Student: The target is the copper homeostasis protein cutC homolog from Strongyloidea: MGGRLEICIDSYESASNAVKGGADQLEVCSCVALGGLTPSIGLVRRLRASFPQMPLFAMLRPRGGNFIYTDEEVEVMLEDLRAFKAAGVTGFVFGALTLAGELDESVCAVLLRAAKPAPCTLHRAFDLIEDWSGALESAVKLGFKAILTRIARLDAVLKPPKTTVLVPQ

The starting nanobody is: QVKLEESGGGLVQAGGSLRLSCAASGSLSSFVDMGWFRQAPGKEREFVADINIGDGGTYYADSVKGRFTIYRDNYKNTVYLQMNSLKPEDTAVYYCNALDVKERKEYWGQGTQVTVSS

Predicted complex (target, then binder):
């Protein structure tokens, strides 16, 4: 529950510093200055080896710019996902949007299925969606375990008691 | 166009073994991931094991690692789940699942019951 420290990092040195600083989880990226892109497999492997107990969440974001991906770009994300699974990452961070600016449920569903059993976090592409409450419901239905916003991380597990999102039957 | 048919479920004593089979029919891309999920009464469907048809990579839920083995027949679109050292908490309906990445389609079987008695 609360008090968990997640640190976004894009180098071995920043990861090591985050671990020394008490991070509970690392979000592993490249090019944090560009908002975080898919990390190299080399970085992921070295972090897994050096910090075997640290939860590592790998970013799946093949390029900067918008989150509207072509079929080839989705295949790149899937190839990286499979490599990171084999390397022993704990989970994944990704998101995709349609041309209409809505959560791309088709792309997200494919990535979520490919990630099993690893938990997945919807990244800040969520902040670009006008109908955030509808997008939240969709993300929960699709199976994301957390959503990153510019305000806060939203954990799916923490929602039911007081501000429950109703799931239609 | 893929249709999935599970078999091999049944009743077994704790500590026993079962082998589940899932035969895929119809057109099946070489990019299909196939796997097993299970659902106990009143619970949500949960991931059990997965195999990538292209490269043979396998993945397991922590609760079944070391006890269950997923593998495929090299000549068929058939995936097996060998379940050893079964426990009462493994009791569930087991569903075969296949993911066709190029078509962006997920397919489910009808389910096969596994019951592990103490």
């Amino acid at each position: 529950m609360g008090g968990r420290l997640e640190i976004c990092i894009d180098s071995y040195e920043s990861a090591s510093n985050a671990v020394k600083g008490g991070a509970d989880q690392l979000e592993v990226c490249s090019c944090v200055a560009l908002g975080g892109l898919t990390p190299s497999i080399g970085l992921v492997r070295r972090l897994r080896a050096s910090f075997p107990q640290m939860p590592l969440f790998a970013m799946l974001r093949p390029r900067g710019g918008n989150f509207i991906y072509t079929d080839e770009e989705v295949e790149v994300m899937l190839e990286d996902l499979r490599a990171f699974k084999a390397a022993g990452v704990t989970g994944f961070v990704f998101g995709a949007l349609t041309l209409a600016g809505e959560l791309d449920e088709s792309v997200c569903a494919v990535l979520l299925r490919a990630a099993k059993p690893a938990p997945c976090t919807l990244h800040r592409a969520f902040d670009l969606i006008e109908d955030w409450s509808g997008a939240l419901e969709s993300a929960v239905k699709l199976g994301f375990k957390a959503i990153l916003t510019r305000i806060a991380r939203l954990d799916a597990v923490l929602k039911p008691p007081k501000t429950t999102v109703l799931v239609p039957q | 166009q893929v249709k999935l048919e599970e078999s091999g479920g049944g009743l077994v004593q704790a500590g026993g073994s079962l082998r589940l089979s899932c035969a895929a029919s119809g057109s099946l891309s070489s990019f299909v991931d196939m796997g097993w999920f299970r659902q106990a009464p009143g619970k949500e469907r949960e991931f059990v094991a997965d195999i990538n048809i292209g490269d043979g990579g396998t993945y397991y839920a922590d609760s079944v690692k070391g006890r269950f083995t997923i593998y495929r027949d090299n000549y068929k679109n058939t995936v097996y789940l060998q379940m050893n050292s079964l426990k009462p908490e493994d009791t569930a309906v087991y569903y075969c699942n296949a993911l066709d990445v190029k078509e962006r389609k997920e397919y489910w079987g009808q389910g096969t019951q596994v019951t592990v008695s103490s």

How does it sit?

Tutor: Across a mostly helical patch. The binder's Asp33 forms a salt bridge with the target's Arg82. Target Arg113 pairs with binder Asp50 and Glu106, hydrogen-bonds to Asn97, and lies against Phe37 and Leu99. At the edges, binder Phe47 rests on Lys116 and Pro117, Tyr59 on Lys85 and Val101 on Leu78, while Arg104 pairs with Asp71.

Numbering runs sequentially along each chain, without an antibody scheme. All structures and binding changes here are computed, with no measurement to confirm them.

Student: Round one makes the binder swaps D33E and N97E. What happens?

Tutor: Predicted binding is greatly reduced. Asp33 and Asn97 hold the target's Arg82 and Arg113, and with glutamates in their place no reliable pose emerges. Although acids complement arginine, these longer side chains may not fit. Neither swap can be blamed alone.

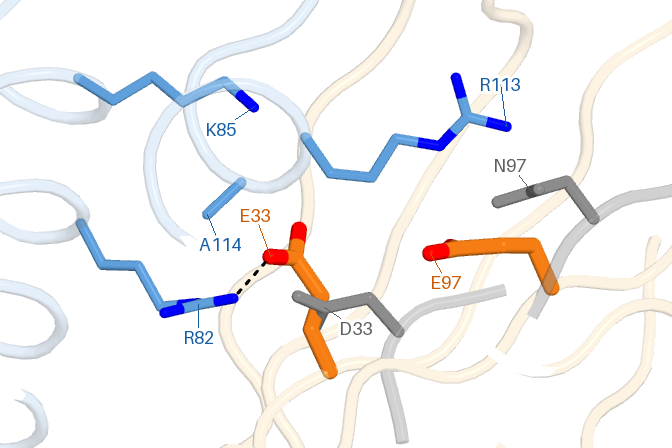
D33E and N97E near target Arg82 and Arg113, with old side chains gray, new ones orange and target residues blue. Only one of the repeated predictions is pictured each time, with dashes for its possible hydrogen bonds; the text goes by what most predictions agree on, which may be fewer bonds.

Student: And V101Q with R104H, in CDR3?

Tutor: Predicted binding is essentially unchanged, so the start remains the baseline. Gln101 trades packing on target Leu78 for a hydrogen bond to Arg82. His104 gives up the Asp71 salt bridge and the Val110 contact, but lies against Asp71 and Val74 and hydrogen-bonds to Glu75. Gains and losses plausibly cancel.

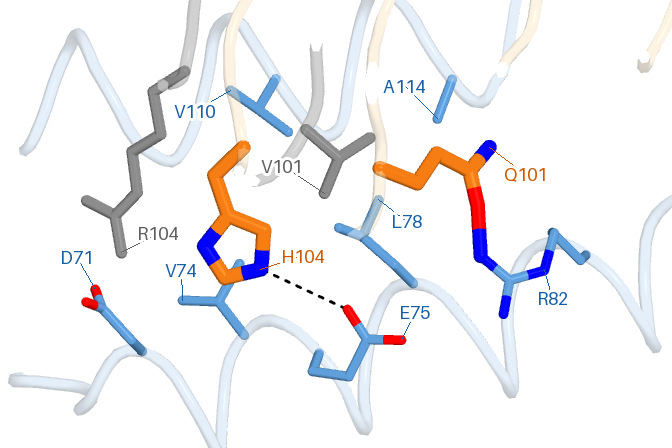
V101Q and R104H with target Asp71, Glu75, Leu78 and Arg82.

Student: What does D33R do?

Tutor: It is disfavored by the calculation. The model cannot place this variant with confidence, but a positive charge where Asp33 pairs with target Arg82 would probably be repelled.

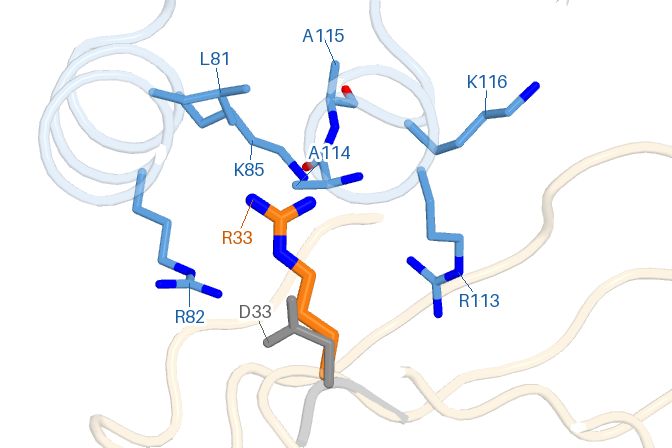
D33R laid onto the earlier pose, near target Arg82, Lys85 and Arg113.

Student: Next come D33E and D50Q together.

Tutor: They are predicted to impair binding. One lengthens the partner of target Arg82, and the other neutralizes a partner of Arg113. Either could matter, and the pose is too uncertain to say more.

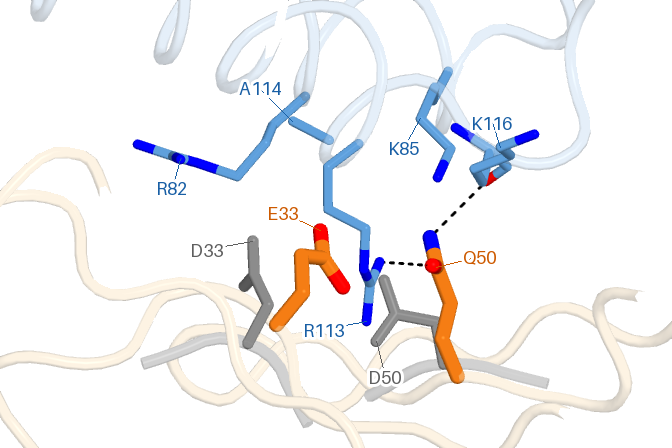
D33E and D50Q near target Arg82 and Arg113.

Student: How about D50N with N97L?

Tutor: The calculation strongly disfavors the pair, again without a dependable pose. Asn50 lacks the charge that attracts target Arg113, and leucine's side chain cannot supply Asn97's hydrogen bond. That suggests Arg113 needs polar partners.

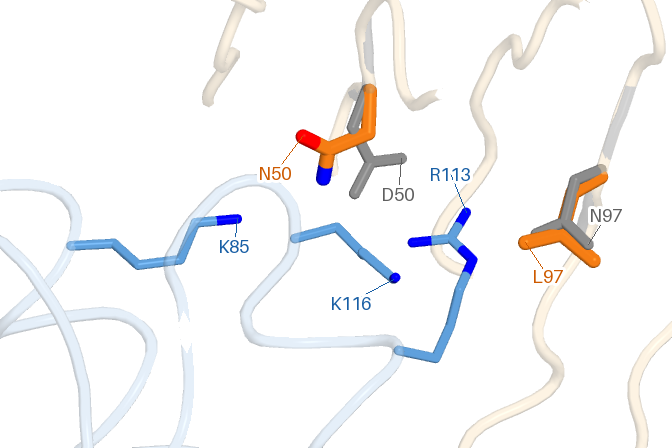
D50N and N97L laid onto the earlier pose, near target Arg113 and Lys116.

Student: Round six tries R104D and E106Y.

Tutor: Predicted binding is sharply reduced. Asp104 puts a negative charge where arginine pairs with target Asp71, and Tyr106 cannot keep the salt bridge to Arg113. Both look costly, though no trustworthy structure shows it.

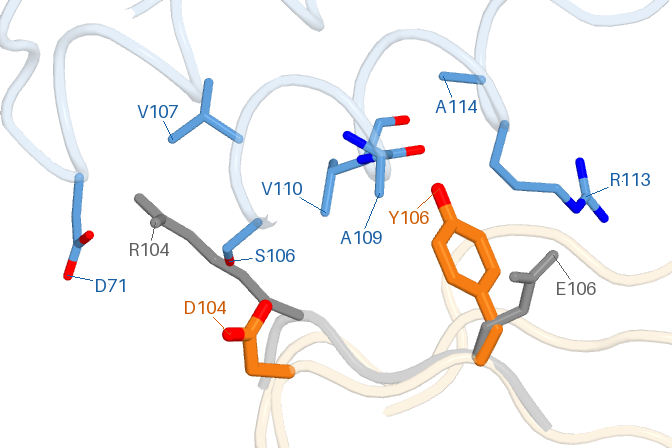
R104D and E106Y laid onto the earlier pose, near target Asp71, Val110 and Arg113.

Student: What about G35F?

Tutor: It is predicted to impair binding severely. Gly35, in CDR1, only grazes target Arg113, and the variant finds no convincing placement. A phenyl ring may fill space that the arginine needs.

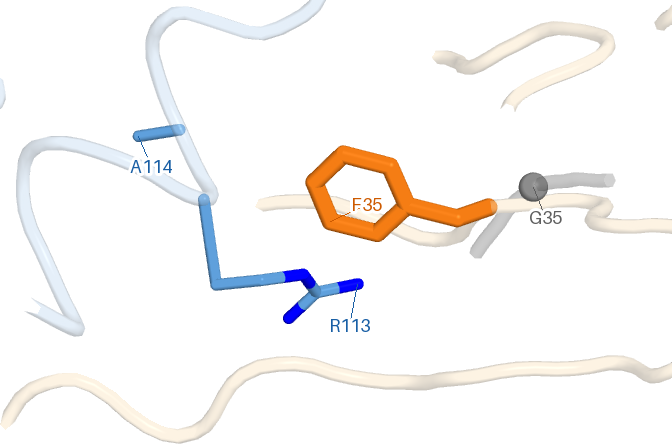
G35F beside target Arg113 and Ala114.

Student: And G54D?

Tutor: Predicted binding is greatly improved, and this becomes the baseline. Gly54, in CDR2, has no consistent target contact, whereas Asp54 lies against Arg82 and forms a salt bridge with it. The pose also shifts: binder Val32 meets Val110, Arg113 and Ala114, while Phe37 and Phe47 lose their packing. The new charge pair is a likely cause, but the rearrangement may contribute.

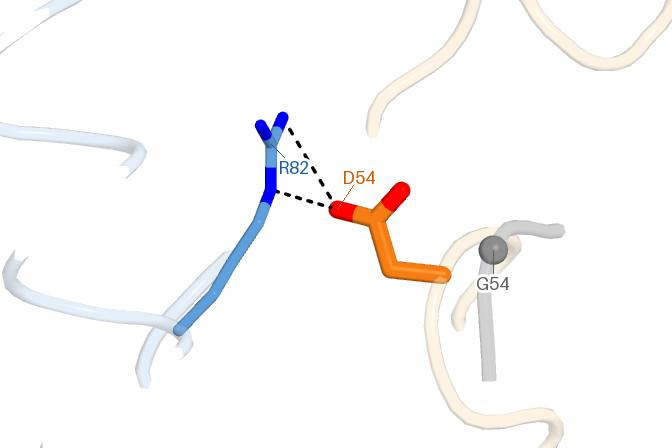
G54D with target Arg82, the old binder laid onto the new pose.

Student: Round nine is V101A.

Tutor: The calculation favors it, so it joins Asp54 in the baseline. In the shifted pose, Val101 only brushes target Glu75, Leu78 and Val110, and alanine still brushes the last two. These light contacts do not explain the gain.

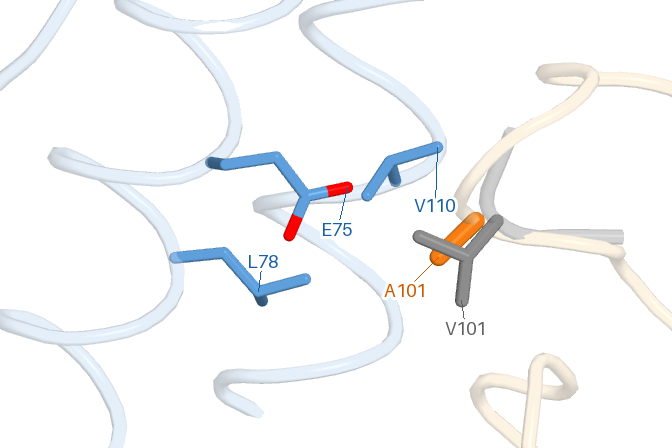
V101A near target Glu75, Leu78 and Val110.

Student: What comes of D33L with N52D?

Tutor: Together they are predicted to improve binding, and both are carried forward. Asp33, which by now pairs with target Arg113, becomes a leucine resting on Ala114. Asn52 has only glancing contacts, but Asp52 forms a salt bridge with Arg82.

The pose moves again, bringing binder Val32 onto Arg82 and returning Phe37 to Arg113 and Phe47 to Lys116. Position 33 can apparently go nonpolar with CDR2 supplying the acids, although credit cannot be split between the swaps.

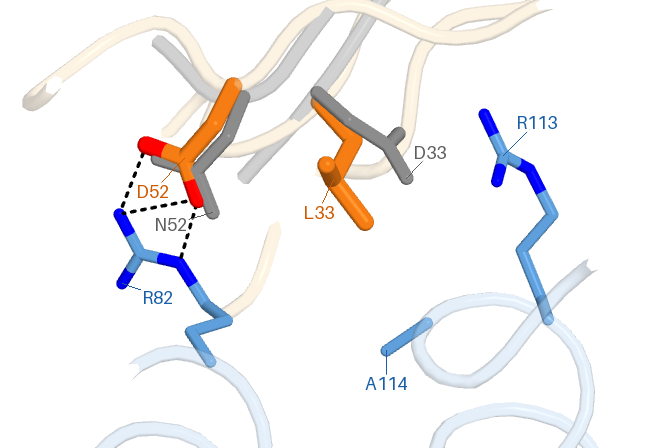
D33L and N52D with target Arg82, Arg113 and Ala114, the old binder laid onto the new pose.

Student: What does A101W do?

Tutor: Predicted binding is much reduced. Alanine scarcely reaches target Leu78, whereas tryptophan presses against Leu78, Leu81, Arg82 and Ala114. Added contact need not mean a better fit: the ring may crowd the groove between the helices.

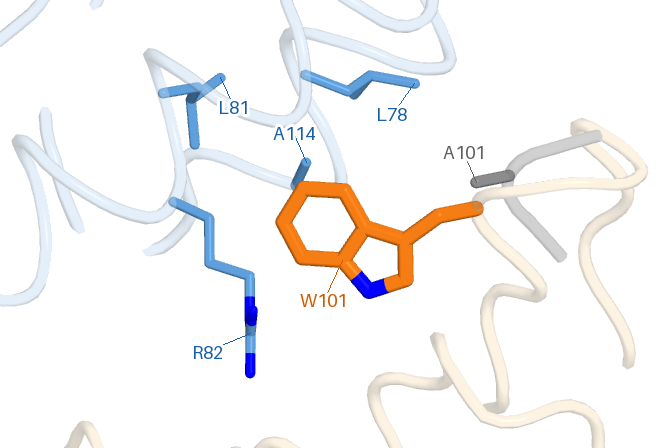
A101W among target Leu78, Leu81, Arg82 and Ala114.

Student: Then D54N and L99I?

Tutor: This pair is heavily disfavored by the calculation. Asn54 loses the salt bridge to target Arg82, and Ile99 keeps Val110 and Arg113 but no longer reaches Ala114. Binder Glu106 also loses its bridge to Arg113, though Arg104 gains one to the target's Asp104. The result fits a need for charge at 54, but isoleucine's different branching could matter too.

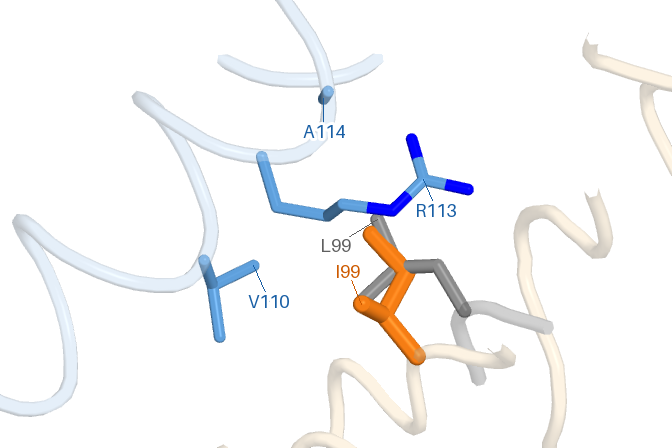
L99I, from the round with D54N, beside target Val110, Arg113 and Ala114.

Student: How does Y59I fare?

Tutor: Predicted binding is reduced. Like tyrosine, isoleucine lies against target Lys85, and it also touches Pro117, so the contacts offer no clear reason. Perhaps a flat ring suits the long lysine side chain better.

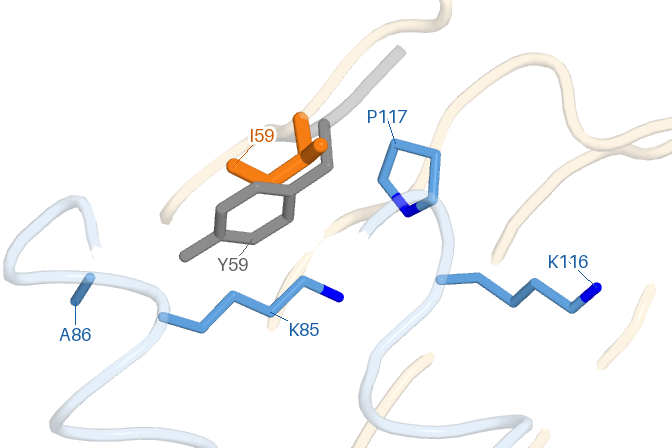
Y59I near target Lys85 and Pro117.

Student: And N97Q?

Tutor: It is predicted to impair binding substantially. Glutamine keeps both the hydrogen bond and the packing with target Arg113, but binder Glu106 loses its salt bridge to that residue. The extra methylene may disturb how the arginine sits among its partners.

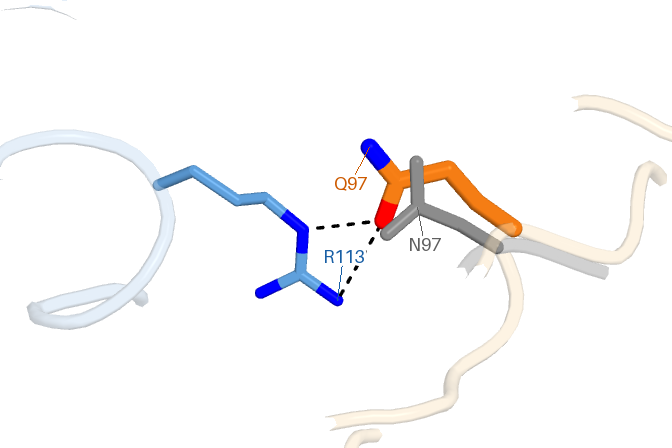
N97Q beside target Arg113.

Student: What happens with D50S?

Tutor: The calculation disfavors it by a wide margin. Asp50 pairs with target Arg113, while serine merely skims Lys116. Binder Asn97 also stops packing against Arg113, and Phe31 meets Arg82 as Val32 leaves it. Every variant lacking Asp50 is disfavored, which points to its charge being important.

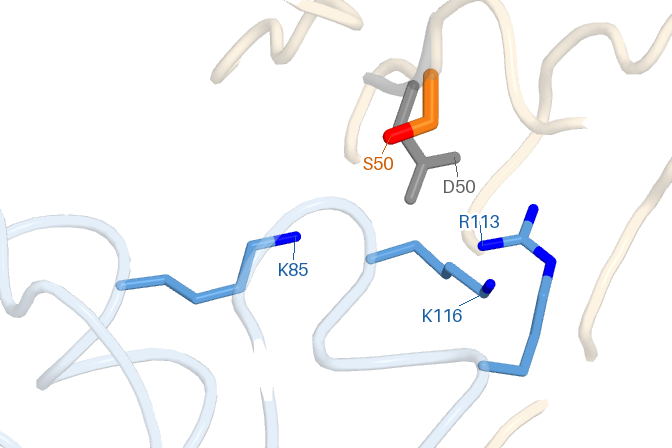
D50S near target Lys85, Arg113 and Lys116.

Student: Which design comes out best overall?

Tutor: The one carrying D33L, N52D, G54D and V101A. Its predicted binding is greatly improved over the start, and its interface is modelled with confidence.

Its sequence is: QVKLEESGGGLVQAGGSLRLSCAASGSLSSFVLMGWFRQAPGKEREFVADIDIDDGGTYYADSVKGRFTIYRDNYKNTVYLQMNSLKPEDTAVYYCNALDAKERKEYWGQGTQVTVSS

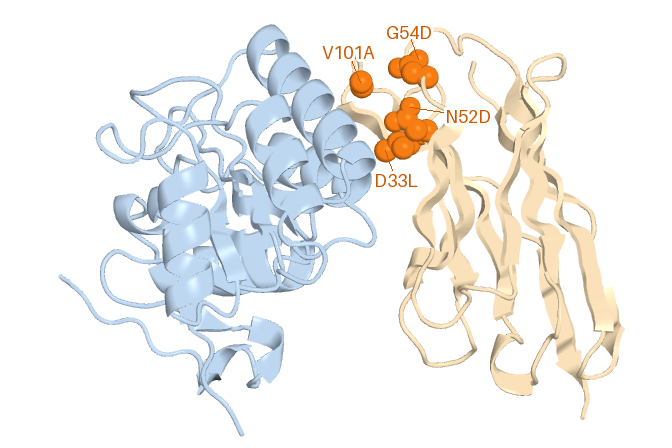
The final complex, with the target pale blue, the binder pale orange and side chains that differ from the start as orange spheres.

Student: So what does this target want from a binder?

Tutor: The predictions favor well-placed acids around the target's Arg82 and Arg113. Binder Asp52 and Asp54 serve Arg82, while Asp50 and Glu106 serve Arg113, helped by the short amide of Asn97 and packing from Phe37.

Nonpolar surfaces surround these: binder Leu33 and Leu99 cover the patch around Ala114, Phe47 rests on Lys116 and Pro117, and Tyr59 lies along Lys85. Binder Lys102 and Arg104 meet the acidic edge at Glu75 and Asp71, though histidine at 104 appears tolerated alongside Gln101.

The calculations favor keeping positions 35 and 101 small. They argue against bulky rings there, arginine at 33, a longer side chain at 97, isoleucine in place of Tyr59, and removing the acids that face the target's arginines unless others take over.